# Mutating an antibody Fv against a bacterial ribonuclease P protein component

Target sequence: MYYIPSDERKFGIWVQKGFRGGVKRNKVRRRIREIYRRNKRFLKKGTYLFYIKKKAQEAEFRELLEEFMKITQGAGLWQG

Starting Fv, with VH and VL each numbered sequentially: VH: QVQLVESGGGVVQPGRSLRLSCAASGFTFSEYDMHWVRQAPGKGLEWVAVISYSGYGTSYIESVKGRFTISRDNSKNTLYLQMNSLRVEDTAVYYCALFGIPDIPLPSNWGQGTLVTVSS VL: DVVMTQSPLSLAVTLGQPASISCRSTQSETSKLFGPPVNWFQQRPGQSPRRLIYKTSERASGVPDRFSGSESGTDFTLKISRVEAEDVGLYYCMQIYGGLLTFGQGTKVEIK

The two are predicted to dock like this:
């Protein structure tokens, strides 16, 4: 996960090569966008770019959320 | 052509200050985060600091926090590094660098570097 | 703190032979589903660095196709399929995580 502090909230998703079709790729993009949208007010402001591995095409929403929480908490980006 | 030109290096005694400048051209400077990277003689690359495209966000390597300040003037297309309380271990070539966001095709560019020597 | 560890730190290669450099992050929050991708830089003797690879496997503009990047698990690899004299120099991996950038220690590539 790329992050640079900023006075704005910017968000992007980059997907690894090797997804099996645009439907699965777009589904994962929608789910990650939704997770960010629901949580962004609790995250430090800045530019976020999430790199999504192809394993994510088979992940359930709960797994995506758990891994999102893990990587953002590990980077110290949550604020109360 | 993207160009980055550093200046302001020199020889100084420990505890003194220097201000580095990086003149940027060939791209829309105000749209990109900018970095300082240093390389001690005979050593590897060490990232020093980043400043967001607007100038509001900064991040630093721990060893320079409280001593170095990264800044930018988007009207002059110039990046700065104010280095206070210099130490011998700050001796390095300092590069101004543009890495782009991972998804942007803009080539990574580095300046030619400016040498800072801190010695008594 | 994040540490990028390169292996080997020094590599002597016969012209025309392949070379392989690995990079491993000590990033404890490496995700099965999210990554930070890796960049690779080349620094020829007496020159500033230049980017070879971004997004782990994408060649930068003007980089010959003998250079390739890949990942497997937590390991990242730069390969040179056939080393040429101009490939002498230092090679660095780099990654961005949580507002910090980390370079590997560098790998010196020489012709023997």
């Amino acid at each position: 996960m790329y992050y640079i502090p900023s006075d704005e909230r910017k968000f992007g998703i980059w997907v690894q090569k090797g997804f099996r079709g645009g439907v699965k790729r777009n589904k994962v993009r929608r789910r990650i966008r939704e997770i960010y949208r629901r949580n962004k007010r609790f995250l430090k402001k800045g530019t976020y770019l999430f790199y999504i591995k192809k394993k994510a095409q088979e992940a359930e929403f709960r797994e995506l959320l758990e891994e999102f929480m893990k990587i953002t908490q590990g980077a110290g980006l949550w604020q109360g | 052509q993207v160009q980055l030109v550093e200046s302001g290096g020199g020889v100084v005694q420990p505890g003194r200050s220097l201000r580095l400048s990086c003149a940027a051209s060939g791209f829309t400077f105000s749209e990109y985060d900018m970095h300082w990277v240093r390389q001690a003689p005979g050593k590897g690359l060490e990232w020093v600091a980043v400043i967001s495209y607007s100038g509001y966000g900064t991040s630093y390597i721990e060893s320079v926090k409280g001593r170095f300040t990264i800044s930018r003037d988007n009207s002059k297309n110039t990046l700065y590094l104010q280095m206070n309380s210099l130490r011998v271990e700050d001796t390095a070539v300092y590069y101004c660098a543009l890495f782009g966001i991972p998804d942007i095709p803009l080539p990574s560019n580095w300046g030619q570097g400016t040498l800072v020597t801190v010695s008594s | 703190d994040v540490v990028m560890t390169q292996s080997p730190l020094s590599l002597a290669v016969t012209l025309g032979q392949p070379a392989s450099i690995s990079c491993r992050s000590t990033q404890s929050e490496t995700s099965k589903l999210f990554g930070p991708p890796v960049n690779w830089f080349q620094q020829r003797p007496g020159q500033s660095p230049r980017r070879l690879i971004y997004k782990t496997s994408e060649r930068a503009s003007g980089v010959p196709d003998r250079f390739s990047g890949s990942e497997s698990g937590t390991d990242f690899t730069l390969k040179i399929s056939r080393v040429e004299a101009e490939d002498v120099g230092l090679y660095y991996c780099m990654q961005i995580y949580g507002g910090l950038l980390t370079f590997g220690q560098g790998t010196k590539v020489e012709i023997k």

Every structure here, and every gain, loss or tie in binding, is computed rather than measured.

## Trial 1

Claim: VL F34Y binds better than the parent sequence. Agree or disagree?

Disagree; predicted binding is about equal. In CDR-L1, tyrosine keeps phenylalanine's contacts with target Ile32, Phe50, Ile52, Glu67, Phe68 and Ile71. Its hydroxyl adds a hydrogen bond to the target's Leu64 backbone, perhaps only repaying the cost of entering a largely hydrophobic pocket.

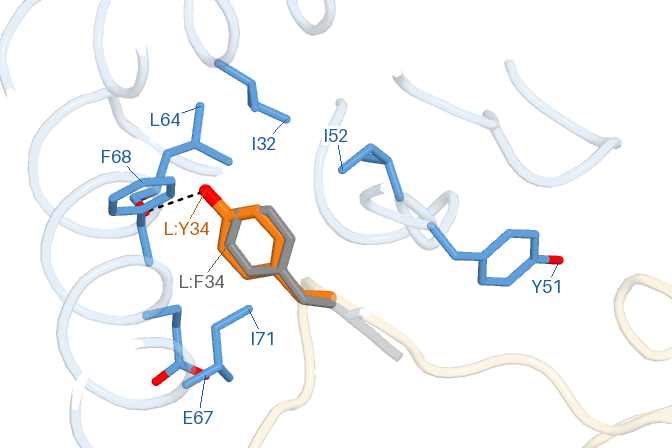
VL F34Y near target Ile32, Leu64 and Phe68, with the old side chain gray, the new one orange and target residues blue. Each close-up shows one of several predicted models, with close polar atoms joined by dashes; the text follows the consensus of the predictions, so the two can differ.

## Trial 2

Would VH Y56P strengthen the grip on the target?

No, modelled binding stays roughly where it was. Proline rests against target Asp7 as tyrosine does, so this CDR-H2 position seems not to need an aromatic ring.

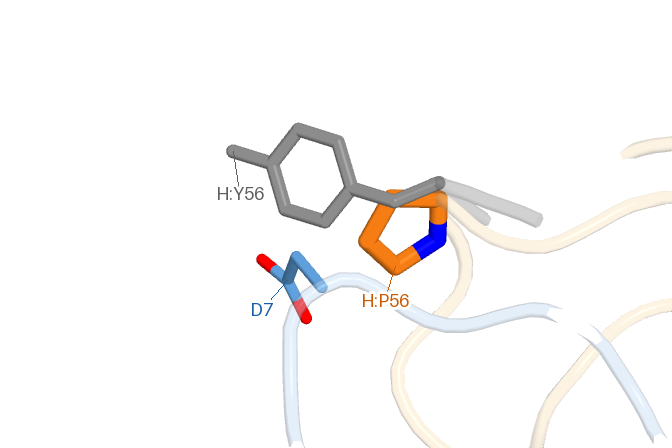
VH Y56P beside target Asp7.

## Trial 3

Does VH S52N + VL P37N hold the target more tightly?

Seemingly yes, by prediction, and it becomes the parent sequence. VH Ser52 only grazes target Ile4 and Pro5, whereas asparagine's longer polar side chain hydrogen-bonds to target Ser6. VL Asn37 gives up proline's contact with target Tyr51 and brushes Trp14. Neither mutation can be credited alone.

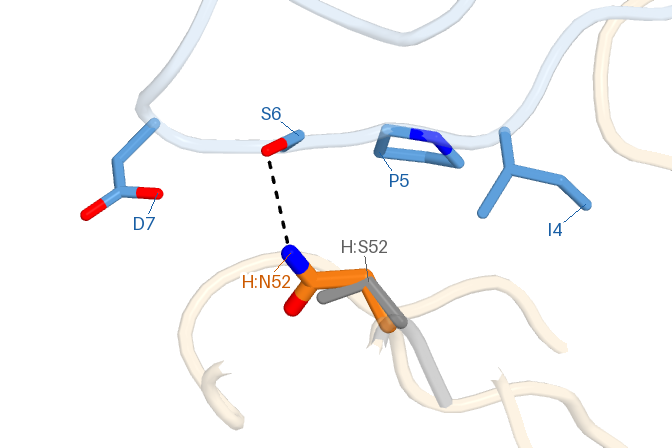
VH S52N with target Ile4, Pro5, Ser6 and Asp7.

## Trial 4

Does VH Y56S give the target a stronger partner?

No, an equivalent one in the model. Serine keeps the contact with target Asp7 and adds hydrogen bonds to its side chain and backbone. These may merely replace bonds to water.

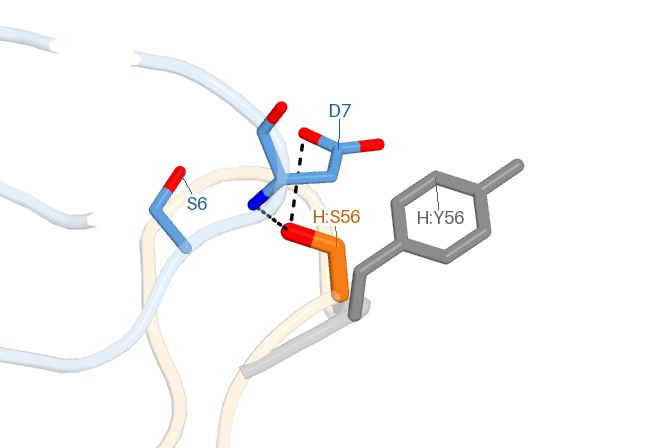
VH Y56S with target Ser6 and Asp7.

## Trial 5

Is complex formation favoured or disfavoured by VH P102I?

Disfavoured, according to the prediction. Proline in CDR-H3 lies against target Tyr2 and Leu49; isoleucine loses both and only skims Trp14. VL Gly35 also loses its backbone bond to target Met1. Proline's rigid ring probably helps position the loop.

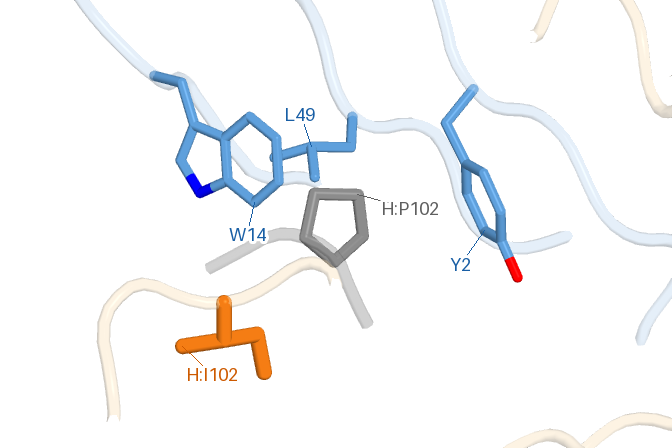
VH P102I with target Tyr2, Trp14 and Leu49.

## Trial 6

Does VH G57L + VL T56E favour binding or disfavour it?

It strongly disfavours predicted binding. VH Leu57 presses against target Pro5 and Ser6, which glycine hardly reaches. In CDR-L2, VL Glu56 swaps threonine's faint contact with target Trp14 for packing against Tyr51. These added contacts do not explain the drop; backbone strain or a poorly placed charge might.

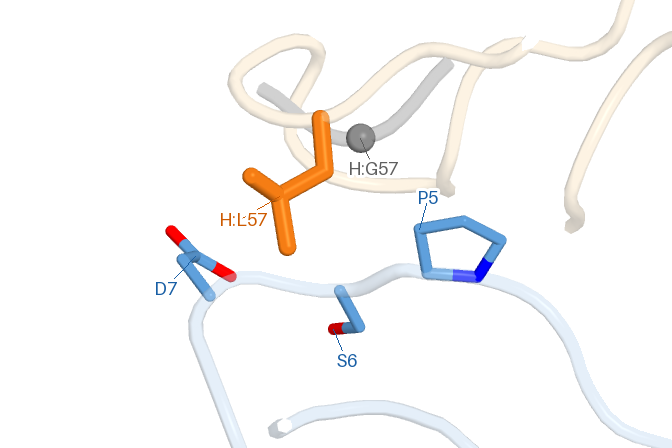
VH G57L with target Pro5, Ser6 and Asp7.

## Trial 7

Claim: VH E31D + VH Y56G outbinds the parent sequence. Agree or disagree?

Disagree; the computed result is about equal. Neither acid at VH 31, in CDR-H1, makes steady target contact. VH Gly56 retains only a light touch on target Asp7, again suggesting that tyrosine is dispensable here.

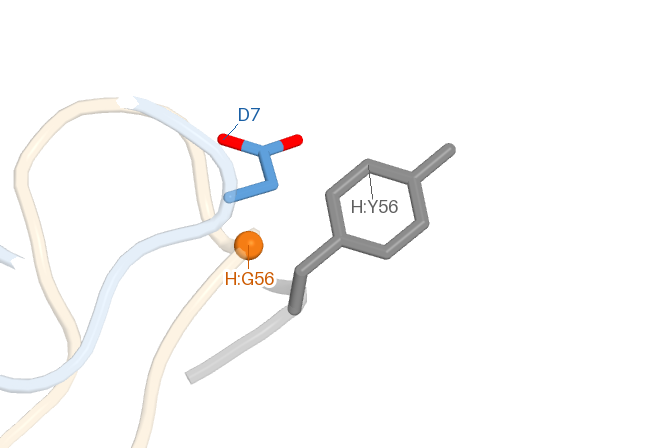
VH Y56G beside target Asp7.

## Trial 8

Would VH Y53I strengthen the grip?

No, it is predicted to weaken it. This CDR-H2 tyrosine hydrogen-bonds to target Glu8 and lies against Lys10. Isoleucine, shorter and lacking a hydroxyl, loses the bond and most of the packing, which plausibly explains the decline.

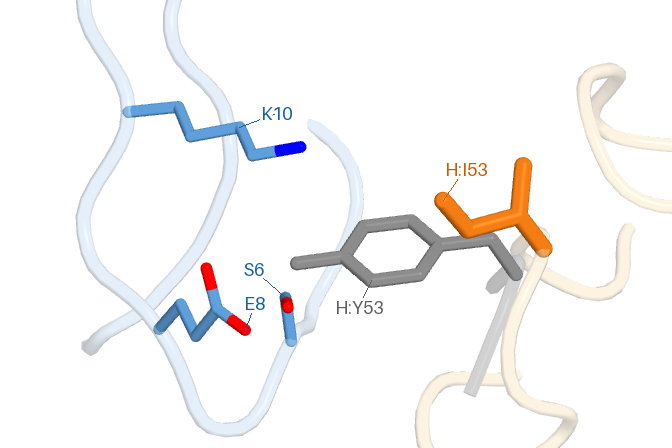
VH Y53I with target Ser6, Glu8 and Lys10.

## Trial 9

Does VL L33M + VL G35R hold on more tightly?

Seemingly not; its modelled grip loosens. VL Met33 keeps most of leucine's contacts but loses target Lys55. VL Arg35 keeps glycine's backbone bond to target Tyr51, drops the one to Met1, and brings a positive charge beside Lys53, possibly causing repulsion. VH Asp33 also loses its hydrogen bond to target Tyr2. Either mutation could be responsible.

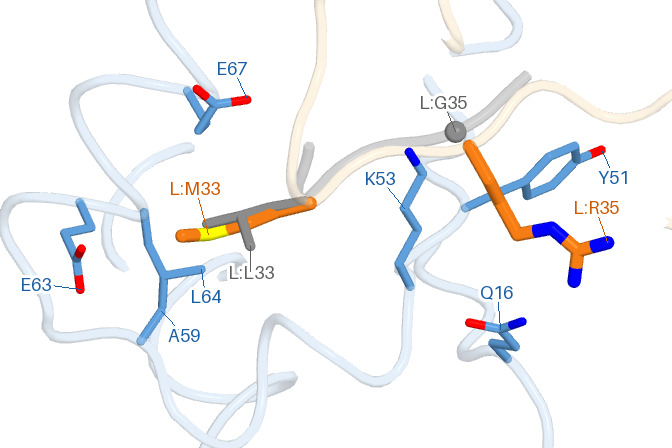
VL L33M + VL G35R with target Tyr51, Lys53, Leu64 and Glu67.

## Trial 10

Does VL G35M + VL P36I make a stronger partner?

No, a weaker one is predicted. VL Met35 adds packing against target Trp14, Gln16, Tyr51 and Lys53 but loses the Met1 backbone bond. VL Ile36 loses proline's slight contacts with target Met1 and Tyr51. Replacing both glycine and proline may unsettle the loop.

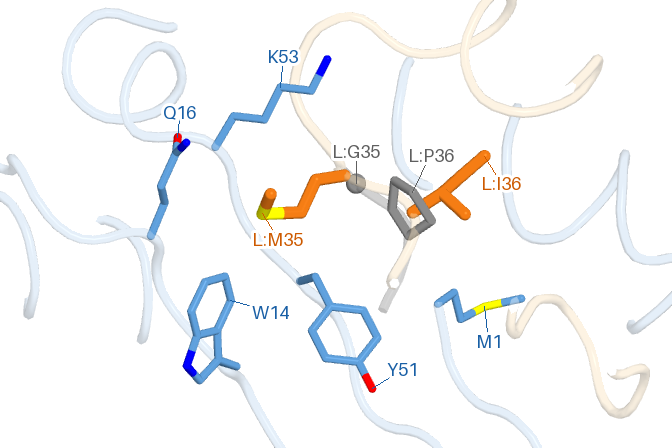
VL G35M + VL P36I with target Met1, Trp14, Gln16, Tyr51 and Lys53.

## Trial 11

Is complex formation favoured or disfavoured by VL G35Y + VL Y97I?

Disfavoured in the model. VL Tyr35 keeps both backbone bonds, hydrogen-bonds to target Gln16 and meets Tyr51, Ile52 and Lys53. In CDR-L3, VL Ile97 loses tyrosine's hydrogen bonds to the backbone of target Ile71 and Ala75, touching only Ala75. That loss may outweigh the gains, though neither mutation is isolated.

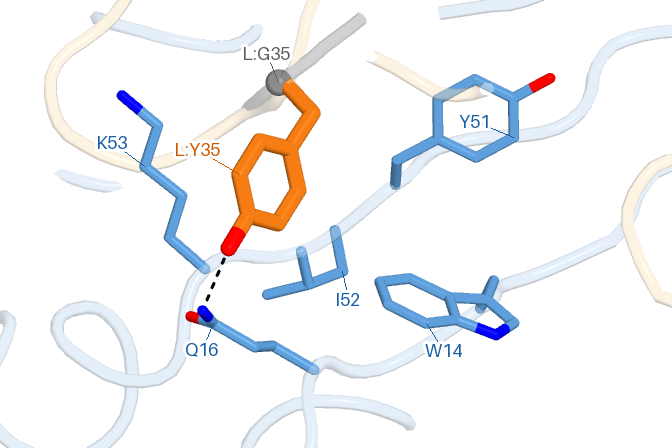
VL G35Y with target Gln16, Tyr51, Ile52 and Lys53.

## Trial 12

Does VH S54N + VL P36D favour binding or disfavour it?

Neither, the prediction suggests. VH Asn54 hydrogen-bonds to target Asp7 just as serine does, and VL Asp36 stays as marginal to target Met1 and Tyr51 as proline.

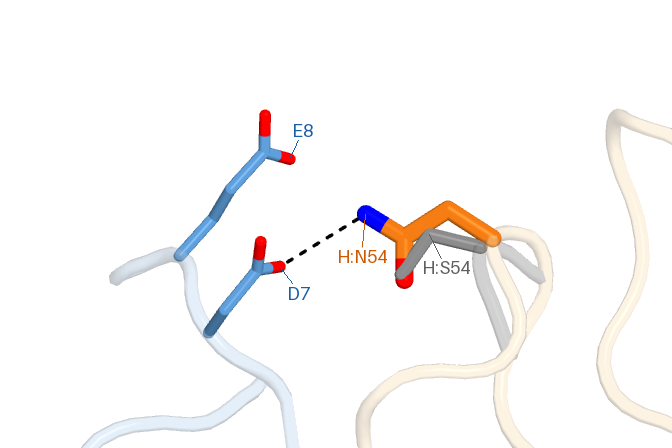
VH S54N with target Asp7 and Glu8.

## Trial 13

Claim: VL S31K + VL N37I binds better than the parent sequence. Agree or disagree?

Disagree; they are predicted to be about equal. VL Lys31 trades serine's hydrogen bond to target Glu67 for packing against Glu67, Lys70 and Ile71, plus a backbone bond to Lys53. VL Ile37 gains hydrophobic contact with target Tyr2, Trp14 and Leu49, while VH Asn52 loses its bond to target Ser6. Gains and losses may cancel.

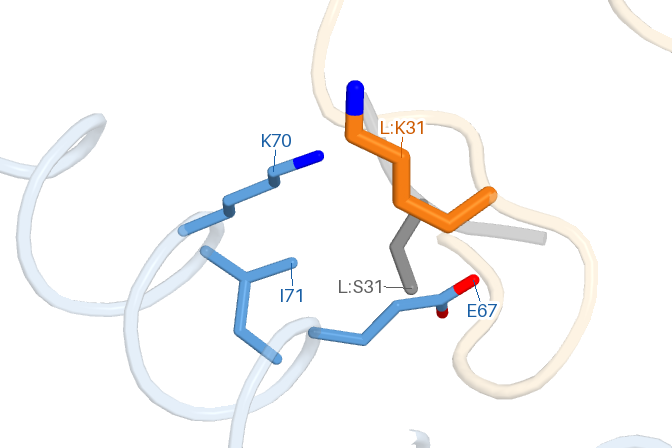
VL S31K with target Glu67, Lys70 and Ile71.

## Trial 14

Would VL F34L strengthen the grip?

No, computed binding stays roughly unchanged. The smaller leucine loses target Phe50 but keeps the other pocket contacts and adds a backbone bond to Glu67. Hydrophobic bulk seems to suffice without aromaticity.

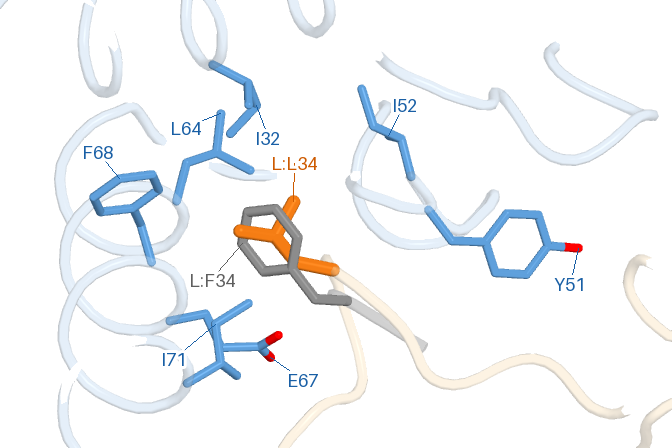
VL F34L with target Ile32, Ile52, Glu67, Phe68 and Ile71.

## Trial 15

Does VL G35I hold the target more tightly?

Seemingly yes, in the model, and it becomes the parent sequence. Isoleucine preserves glycine's backbone bonds to target Met1 and Tyr51 while covering Trp14, Gln16, Tyr51, Ile52 and Lys53. The added packing probably drives the gain, despite a lost salt bridge between VL Glu58 and target Lys17. Methionine and tyrosine reach similar surface, but their accompanying mutations prevent a direct comparison.

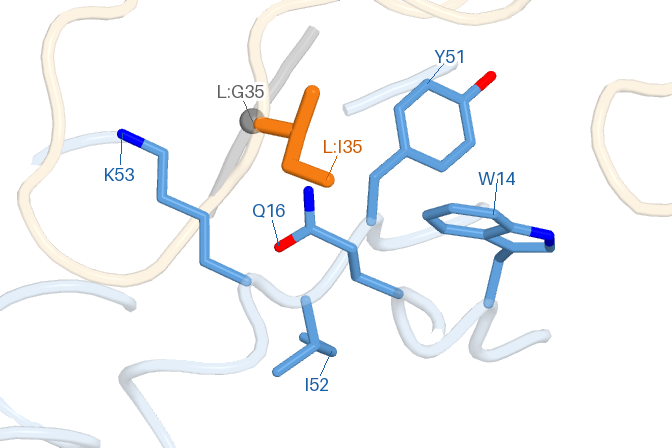
VL G35I with target Trp14, Gln16, Tyr51, Ile52 and Lys53.

## Trial 16

Does VH L106D + VL L33Y give the target a stronger partner?

No, an equivalent one is predicted. VH 106, in CDR-H3, makes no steady target contact in either form. VL Tyr33 reproduces leucine's backbone bond to target Lys53 and its packing against Lys55, Ala56, Ala59, Glu63, Leu64 and Glu67, so the larger ring reaches nothing new.

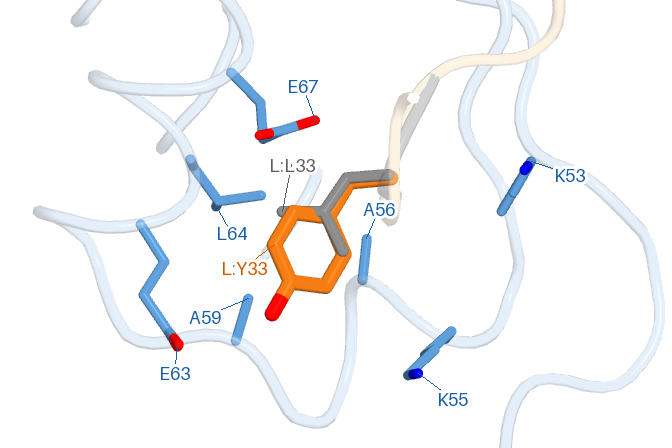
VL L33Y with target Lys53, Ala56, Ala59, Leu64 and Glu67.

## What the target wants

The best design carries VH S52N + VL P37N + VL G35I and is predicted to bind far better than the starting Fv.

Final sequence: VH: QVQLVESGGGVVQPGRSLRLSCAASGFTFSEYDMHWVRQAPGKGLEWVAVINYSGYGTSYIESVKGRFTISRDNSKNTLYLQMNSLRVEDTAVYYCALFGIPDIPLPSNWGQGTLVTVSS VL: DVVMTQSPLSLAVTLGQPASISCRSTQSETSKLFIPNVNWFQQRPGQSPRRLIYKTSERASGVPDRFSGSESGTDFTLKISRVEAEDVGLYYCMQIYGGLLTFGQGTKVEIK

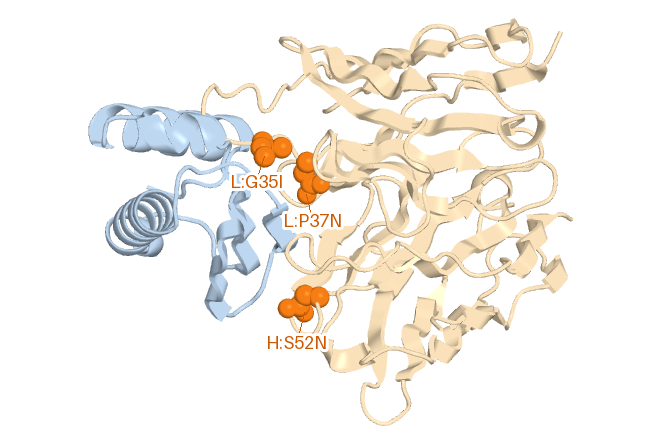
The final complex, with the target pale blue, the binder pale orange and side chains that differ from the start as orange spheres.

The predictions favour a hydrophobic CDR-L1 anchored by backbone hydrogen bonds to target Met1, Tyr51 and Lys53. Leucine or tyrosine suits VL 33; phenylalanine, tyrosine or leucine fills the pocket at VL 34; and isoleucine at VL 35 covers the surface around target Trp14 and Tyr51.

They also favour keeping VH Pro102 against target Tyr2 and Leu49, VH Tyr53 against target Lys10, and probably VL Tyr97, which bonds to the target backbone around Ala75. The asparagines at VH 52 and VL 37 help as a pair, although in the final model only VL Asn37 makes a clear contact, hydrogen-bonding to target Tyr51. VH 56 tolerates varied side chains.

The models argue against isoleucine at VH 53 or VH 102, the tested pairings with arginine, methionine or tyrosine at VL 35, and above all VH G57L + VL T56E. Extra contacts alone do not guarantee better predicted binding.